The target is oxidized purine nucleoside triphosphate hydrolase from the Patescibacteria group.

Target sequence: MRPVTLCFLVKDNKVLLAIKKRSLSGFNVAIGKWNGVGGKVDSGETIKAAAVREISEEIGVKTDEKNLEKVGNIKFYFKDKSEWNQEVHIFLVRDWLGDPKESEEMMPKWYSHDEVPFEDMWQDDKHWLPMVLAGKKVEGRFDFINEGSQIDGFDIREI

Starting nanobody, numbered sequentially along its chain: QWQLVESGGGLVQAGGSLRLSCTASGRTSGIYSMGWYRQTAGNEREWVAYIINDGLIIYADSVKGRFTISRDNAKNTVYLQMNSLKPEDTAVYYCAAPRELATFPVGVPPKISWGQGTPVTVSS

Co-folded model of the target and the binder:
């Protein structure tokens, strides 16, 4: 199952979310959805190394692997697109150098935990992100059908 | 499950104005952002302007200060006010929205719902 990183910078009861500003090839499904910062793990790269790299590339701040608190491990299964199956490694980050910056690709924004814009985020996030922001760690799975457009079922639990 | 319908294209002289409309029909929810792209003959579609439910608005550099995007959430409609039009703005203009996905699967090509397009011709 393909590993993927997803990181949330947290400070003063706020979480940093980011949104894509423009498409690099004319199409980008992430336009209009706030999310954490992350992406694919490159060949020969560890999961934590990928998380640090994506944070630097997407919002321009530097951190260390030691500052990545693992808070989630969620498996995403696509019944009609099993090649899309992925394991999301979720981290909180509480210490970094620099200020989150708008890039050509991303616009970052701080949200108070009670103001997280779930209506402008992916539908799965409301089932686990509040737990993580409340200091819990989560594990589980989501099952999708119809090429990822519909949640078929899920199981999210505190660990 | 829903369709995008554009209107308002046409022929206009350089320096003129047009207002495009795009309405999403057949749904009551799930549209959190909408935008405009354009395509000239022999080229890929290029992004023009985008608006998100919370009012975040982003423009391509080539149209900043001349084009204004706005949204009526009650009608699921976005507008593109195009002022100070130039011949290089001649294109087919497409309304677009991301197709509803329940999650953001990394490495999956985005699926976009497109309108049929509305031609805009700016004569010199």

All structures and effects described here come from computational modelling of the interface, not from measurement.

## Trial 1: Pro98Leu

Pro98Leu, in the binder's CDR3 loop, gives a large predicted gain over the starting design. Proline only grazes target Val29 and Ile31, whereas leucine lies against the target loop at Phe27, Asn28 and Val29, probably helped by its longer nonpolar side chain. The binder also shifts: its Tyr32 and Tyr37 gain hydrogen bonds to that loop's backbone, while its Asn53 loses one to target Asp120. This variant becomes the parent, the best design so far and the basis for further replacements.

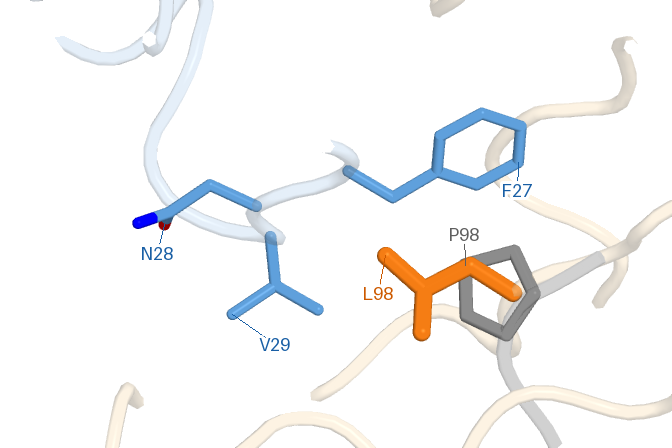
Pro98Leu beside target Phe27, Asn28 and Val29, with the old binder laid onto the new pose (old side chain gray, new orange, target blue). The close-ups each come from a single predicted structure, whose polar contacts are dashed; the text goes by what most predictions agree on, which may be fewer bonds.

## Trial 2: Thr103Gly

With Thr103Gly in CDR3, predicted affinity falls sharply. Threonine sits among target Phe76, Phe78 and Phe144 and hydrogen-bonds to Asp124, offering both a methyl group and a hydroxyl to this mixed surface. Glycine keeps only faint contacts, and in this parent nothing appears to make up the difference.

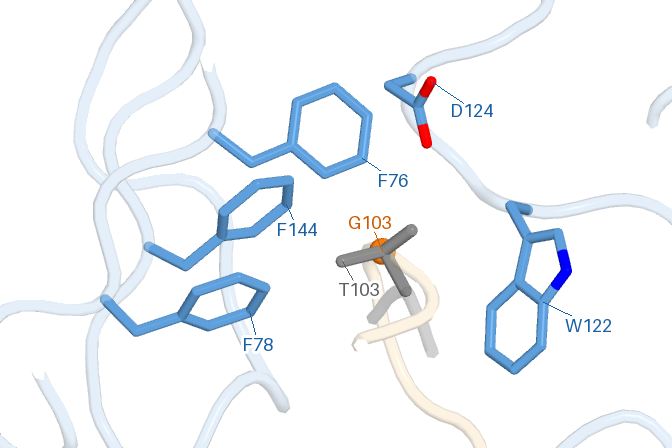
Thr103Gly with target Phe76, Phe78, Trp122, Asp124 and Phe144.

## Trial 3: Glu100Gln

The CDR3 replacement Glu100Gln causes a large predicted loss. Glutamate lightly brushes target Lys33 and Ser149, while glutamine has no lasting contact. The two are similar in size, so the cause may be lost attraction to the positive lysine. Binder Tyr37, Trp47 and Tyr50 also lose hydrogen bonds to the target's backbone.

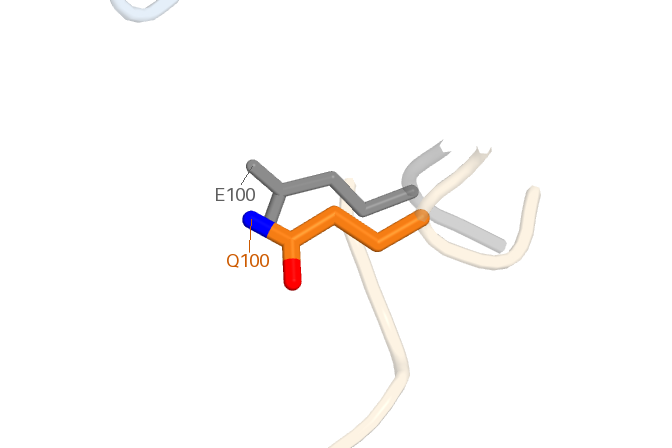
Glu100Gln, with the old binder laid onto the new pose and no target residue near enough to draw.

## Trial 4: Met34Ile and Pro105Gly

When Met34Ile in CDR1 accompanies Pro105Gly in CDR3, computed binding goes down steeply. Methionine's slight contact with target Phe27 disappears, as does proline's fit against target Phe78 and Trp84, and the binder changes position. Glycine may both uncover those aromatic rings and loosen CDR3, but the trial cannot separate the two replacements.

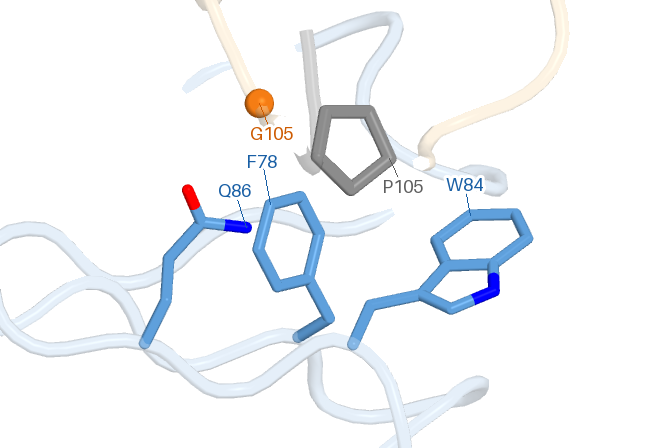
Pro105Gly with target Phe78, Trp84 and Gln86.

## Trial 5: Leu98Ala and Arg99Glu

Together, Leu98Ala and Arg99Glu in CDR3 bring a large predicted loss. Alanine no longer reaches target Phe27, Asn28 and Val29. Glutamate keeps neither arginine's hydrogen bond to the backbone of target Asn146 nor its contact with Ser149. The shortening, the charge reversal or both could be responsible.

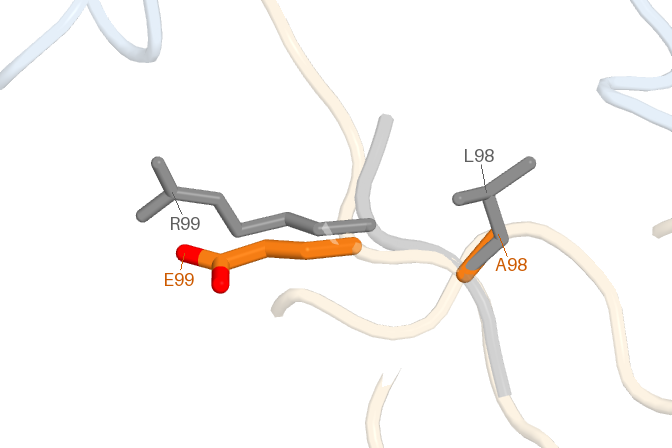
Leu98Ala and Arg99Glu, with the old binder laid onto the new pose and no target residue near enough to draw.

## Trial 6: Arg99His

Predicted affinity falls far below the parent's with Arg99His alone. Histidine also gives up target Asn146 and Ser149, and the binder moves, separating its Tyr37 from target Phe27. Since binder Leu98 is retained, arginine seems to matter in its own right, perhaps through its reach and positive charge.

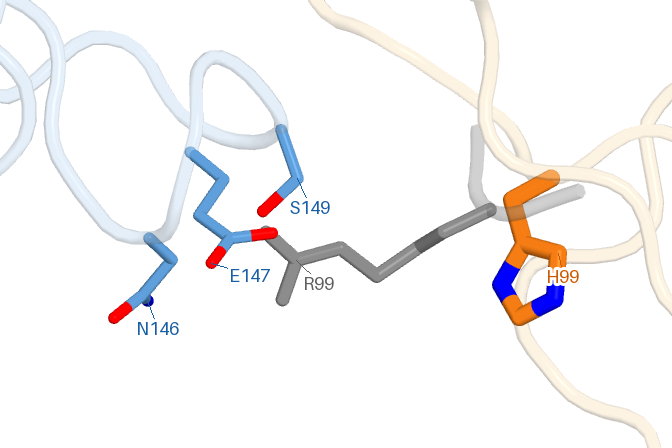
Arg99His with target Asn146, Glu147 and Ser149.

## Trial 7: Ala102Ser

Ala102Ser adds just a hydroxyl to CDR3, and computed binding goes down sharply. Alanine nestles against target Gln123, Phe144 and Gln150, and its backbone hydrogen-bonds to those of Gln123 and Gly148. The serine variant cannot be placed reliably, so its contacts are unknown. This snug site may have no room or partner for a hydroxyl.

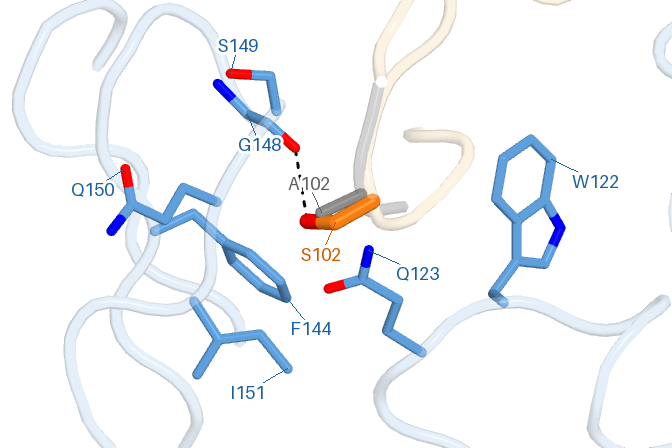
Ala102Ser amid target residues including Gln123, Phe144, Gly148 and Gln150.

## Trial 8: Gly107Ser

Further along CDR3, Gly107Ser yields a predicted loss. Glycine skims target Arg2 and Lys40, whereas serine rests against Arg2 and hydrogen-bonds to it. However, the backbone of binder Val106 loses its own bond to Arg2, and binder Trp47 loses one to target Leu24. A new hydrogen bond may not repay those lost around it.

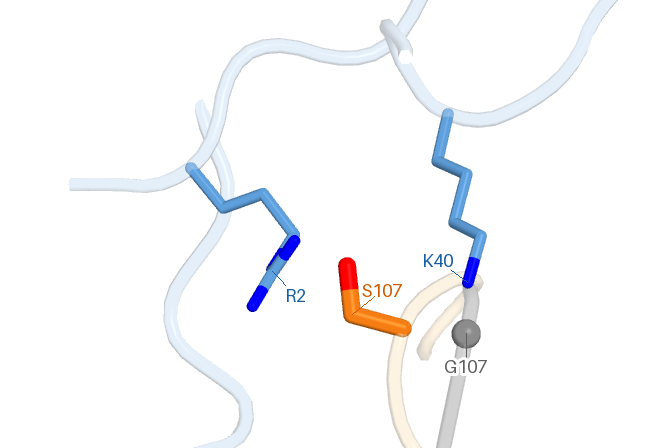
Gly107Ser with target Arg2 and Lys40.

## Trial 9: Ser33Ile

With Ser33Ile in CDR1, predicted affinity rises. Serine scarcely reaches target Phe27, while isoleucine settles against both Phe27 and Asn28. A branched hydrocarbon plausibly covers the aromatic ring better than a small polar group, outweighing the lost contact between binder Tyr32 and target Lys33. The parent now carries Ile33 and Leu98.

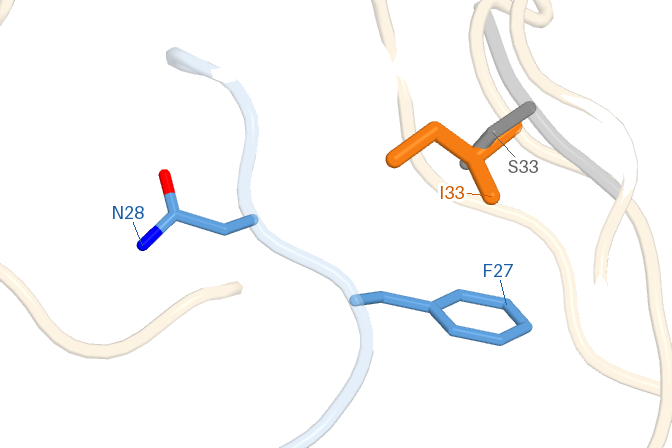
Ser33Ile with target Phe27 and Asn28.

## Trial 10: Ile33Trp and Thr103Glu

Combining Ile33Trp in CDR1 with Thr103Glu in CDR3 produces a large predicted loss. No trustworthy arrangement of the complex emerges, so only the parent's contacts offer clues. Tryptophan may be too bulky beside target Phe27 and Asn28, and glutamate would bring negative charge near target Asp124 and its neighbouring phenylalanines. Either could account for the result.

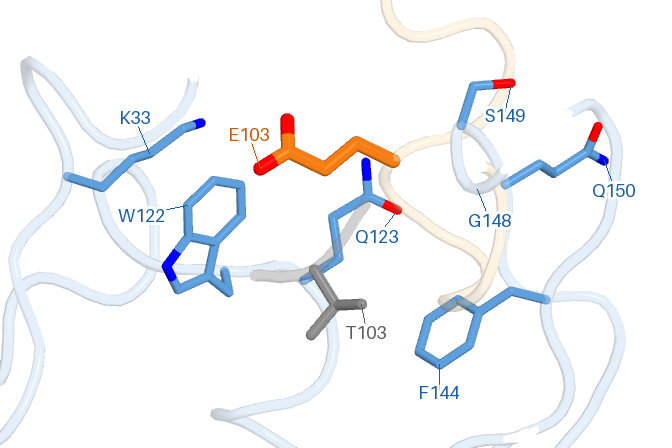
Thr103Glu laid onto the parent's pose, with target residues including Lys33, Trp122, Gln123 and Phe144.

## Trial 11: Thr103Gly and Pro109Glu

When Thr103Gly is paired with Pro109Glu in CDR3, computed binding goes up. Glycine again surrenders threonine's aromatic packing and its bond to target Asp124, and neither residue at binder position 109 holds a steady contact. Elsewhere, binder Pro110 now meets target Val29 and Trp84, while binder Lys111 loses both an unfavorable approach to target Lys81 and a salt bridge with Glu147.

Thr103Gly alone gives a large predicted loss in trial 2, before Ile33 is present, so context appears to matter. The loop may settle differently here, but neither replacement can take the credit alone. Both join the parent.

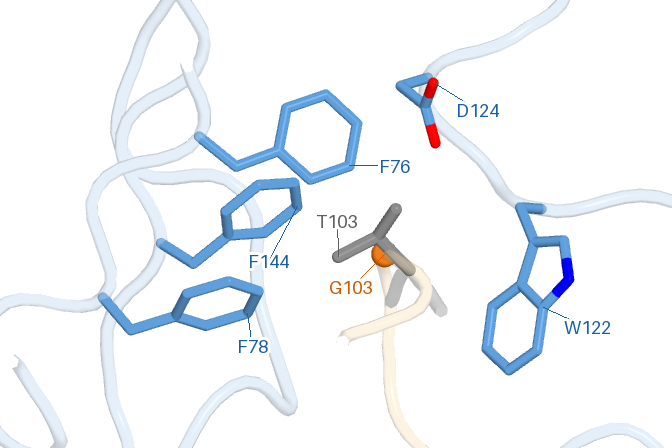
Thr103Gly with target Phe76, Phe78, Trp122, Asp124 and Phe144.

## Trial 12: Ile52Glu

Ile52Glu in CDR2 makes predicted affinity fall steeply. The parent's isoleucine leans on target Ile31, but the variant has no dependable modelled placement. Glutamate is probably a poor match because burying its charge against a hydrocarbon strips away water without supplying a polar partner.

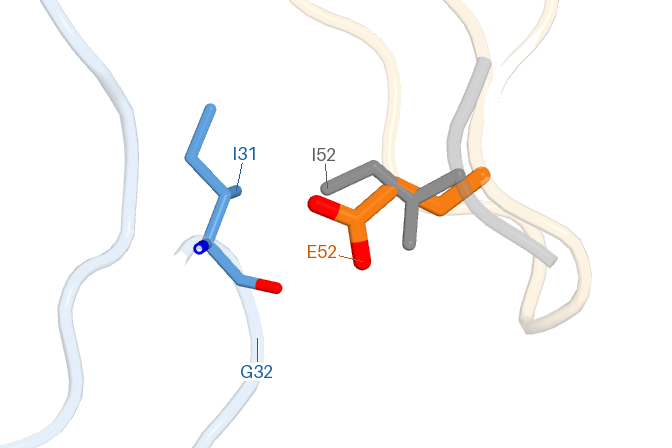
Ile52Glu laid onto the parent's pose, with target Ile31 and Gly32.

## Trial 13: Val106Ser

Val106Ser in CDR3 leaves computed binding essentially unchanged. Serine loses valine's contacts with target Gly39 and Lys40, but still touches Val4 and bonds through its backbone to Arg2 and Gln86. This suggests that the main chain matters more than the side chain here. The parent keeps valine.

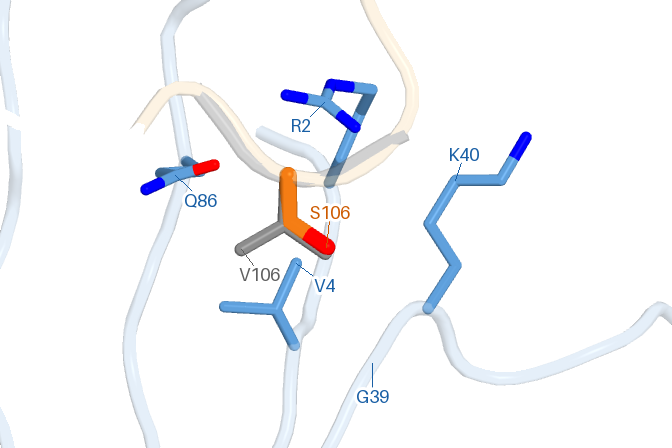
Val106Ser with target Arg2, Val4, Gly39, Lys40 and Gln86.

## Trial 14: Arg99Gln and Leu101Ile

The CDR3 pair Arg99Gln and Leu101Ile leads to a predicted loss. Glutamine trades arginine's contact with target Ser149 for a hydrogen bond to the Glu147 backbone. Isoleucine, like leucine, touches target Val29, Trp84 and Gly148. Trial 6 makes removal of the arginine a reasonable suspect, though the altered branching at position 101 could contribute.

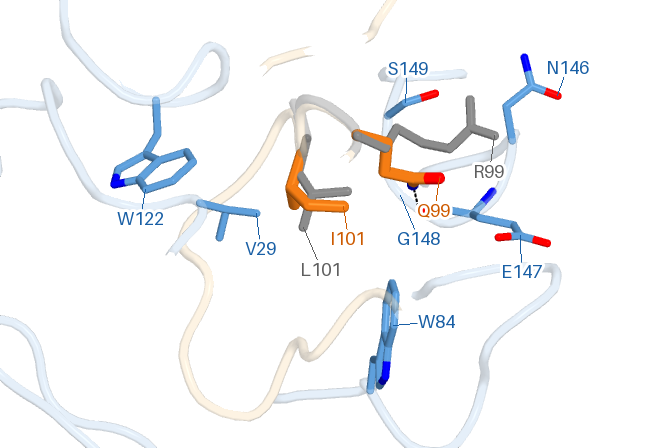
Arg99Gln and Leu101Ile with target residues including Val29, Trp84, Glu147, Gly148 and Ser149.

## Trial 15: Ile33Phe

After Ile33Phe in CDR1, computed binding goes down by a wide margin. Both side chains touch target Phe27, but its other partners change: binder Tyr32 and Ile52 gain contact while Tyr37 and Ala96 lose it. Binder Trp47 also loses its bond to target Leu24. The larger side chain seems to disturb a fit shared among several residues.

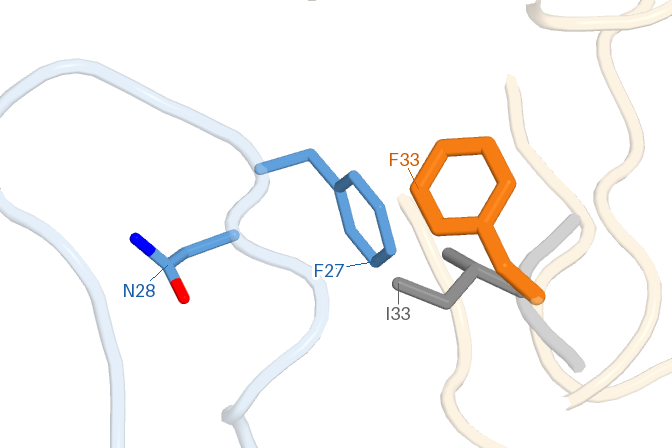
Ile33Phe with target Phe27 and Asn28.

## Trial 16: Ala96Tyr

At the base of CDR3, Ala96Tyr results in a large predicted loss. Alanine fits against target Phe27, whereas tyrosine merely grazes Ala30. Binder Ile33 also parts from Phe27, and binder Tyr37 and Trp47 lose their bonds to the target's backbone. Tyrosine probably crowds the space that this target loop occupies.

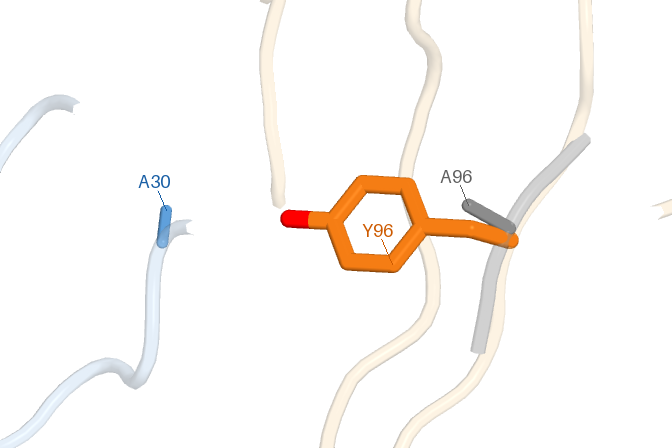
Ala96Tyr near target Ala30, with the old binder laid onto the new pose.

## Trial 17: Phe104Tyr

Predicted affinity holds about level with Phe104Tyr in CDR3. Either ring lies against target Val29, Ala30 and Trp122, and the backbone bond to target Gln86 persists. The extra hydroxyl appears tolerated without adding anything, and the parent retains phenylalanine.

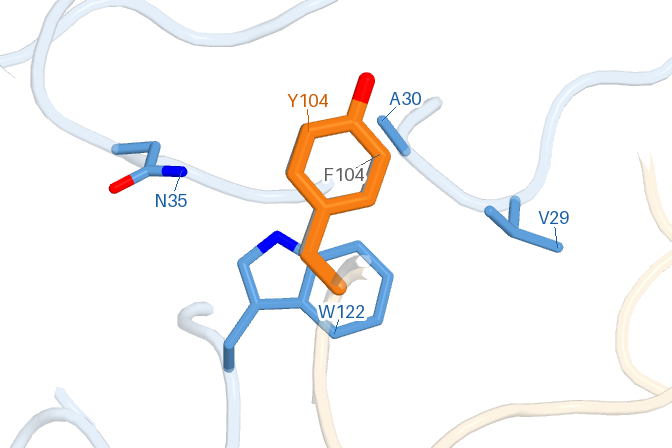
Phe104Tyr with target Val29, Ala30, Asn35 and Trp122.

## What the predictions favor

The best design is the variant from trial 11, carrying Ser33Ile, Pro98Leu, Thr103Gly and Pro109Glu. Its interface is confidently modelled, and its predicted affinity is far above that of the start.

Final sequence: QWQLVESGGGLVQAGGSLRLSCTASGRTSGIYIMGWYRQTAGNEREWVAYIINDGLIIYADSVKGRFTISRDNAKNTVYLQMNSLKPEDTAVYYCAALRELAGFPVGVEPKISWGQGTPVTVSS

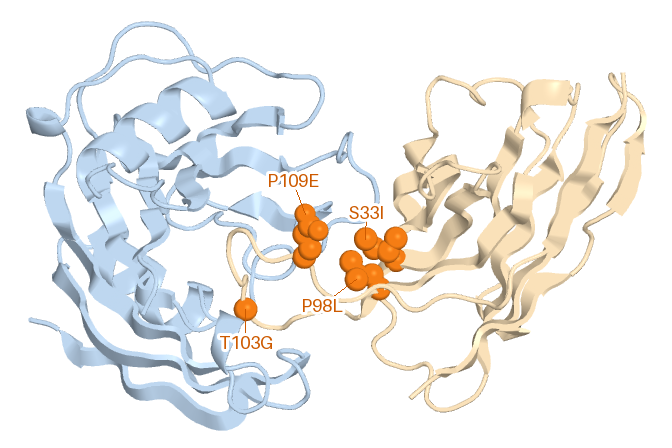
The whole final complex, with the target pale blue, the binder pale orange and side chains that differ from the start as orange spheres.

The predictions favor a close nonpolar fit around the target loop bearing Phe27. On the binder, that means medium-sized aliphatic side chains at 33 and 98, a small alanine at 96, and isoleucine at 52 against target Ile31. Binder Tyr32, Tyr37, Trp47 and Tyr50 add hydrogen bonds to this loop's backbone.

Within CDR3, they favor arginine at 99, glutamate at 100 for its final salt bridge with target Lys33, and alanine at 102, where the backbones pair. Binder Leu101, Pro105 and Pro110 cover target Trp84, although their individual contributions are untested. Position 104 accepts phenylalanine or tyrosine, and 106 accepts valine or serine. Gly103 is favored only in the design that also has Glu109 and Ile33.

The predicted losses argue against aromatic bulk at binder positions 33 and 96, negative charge at 52, serine at 102 or 107, and removing the charges at 99 and 100.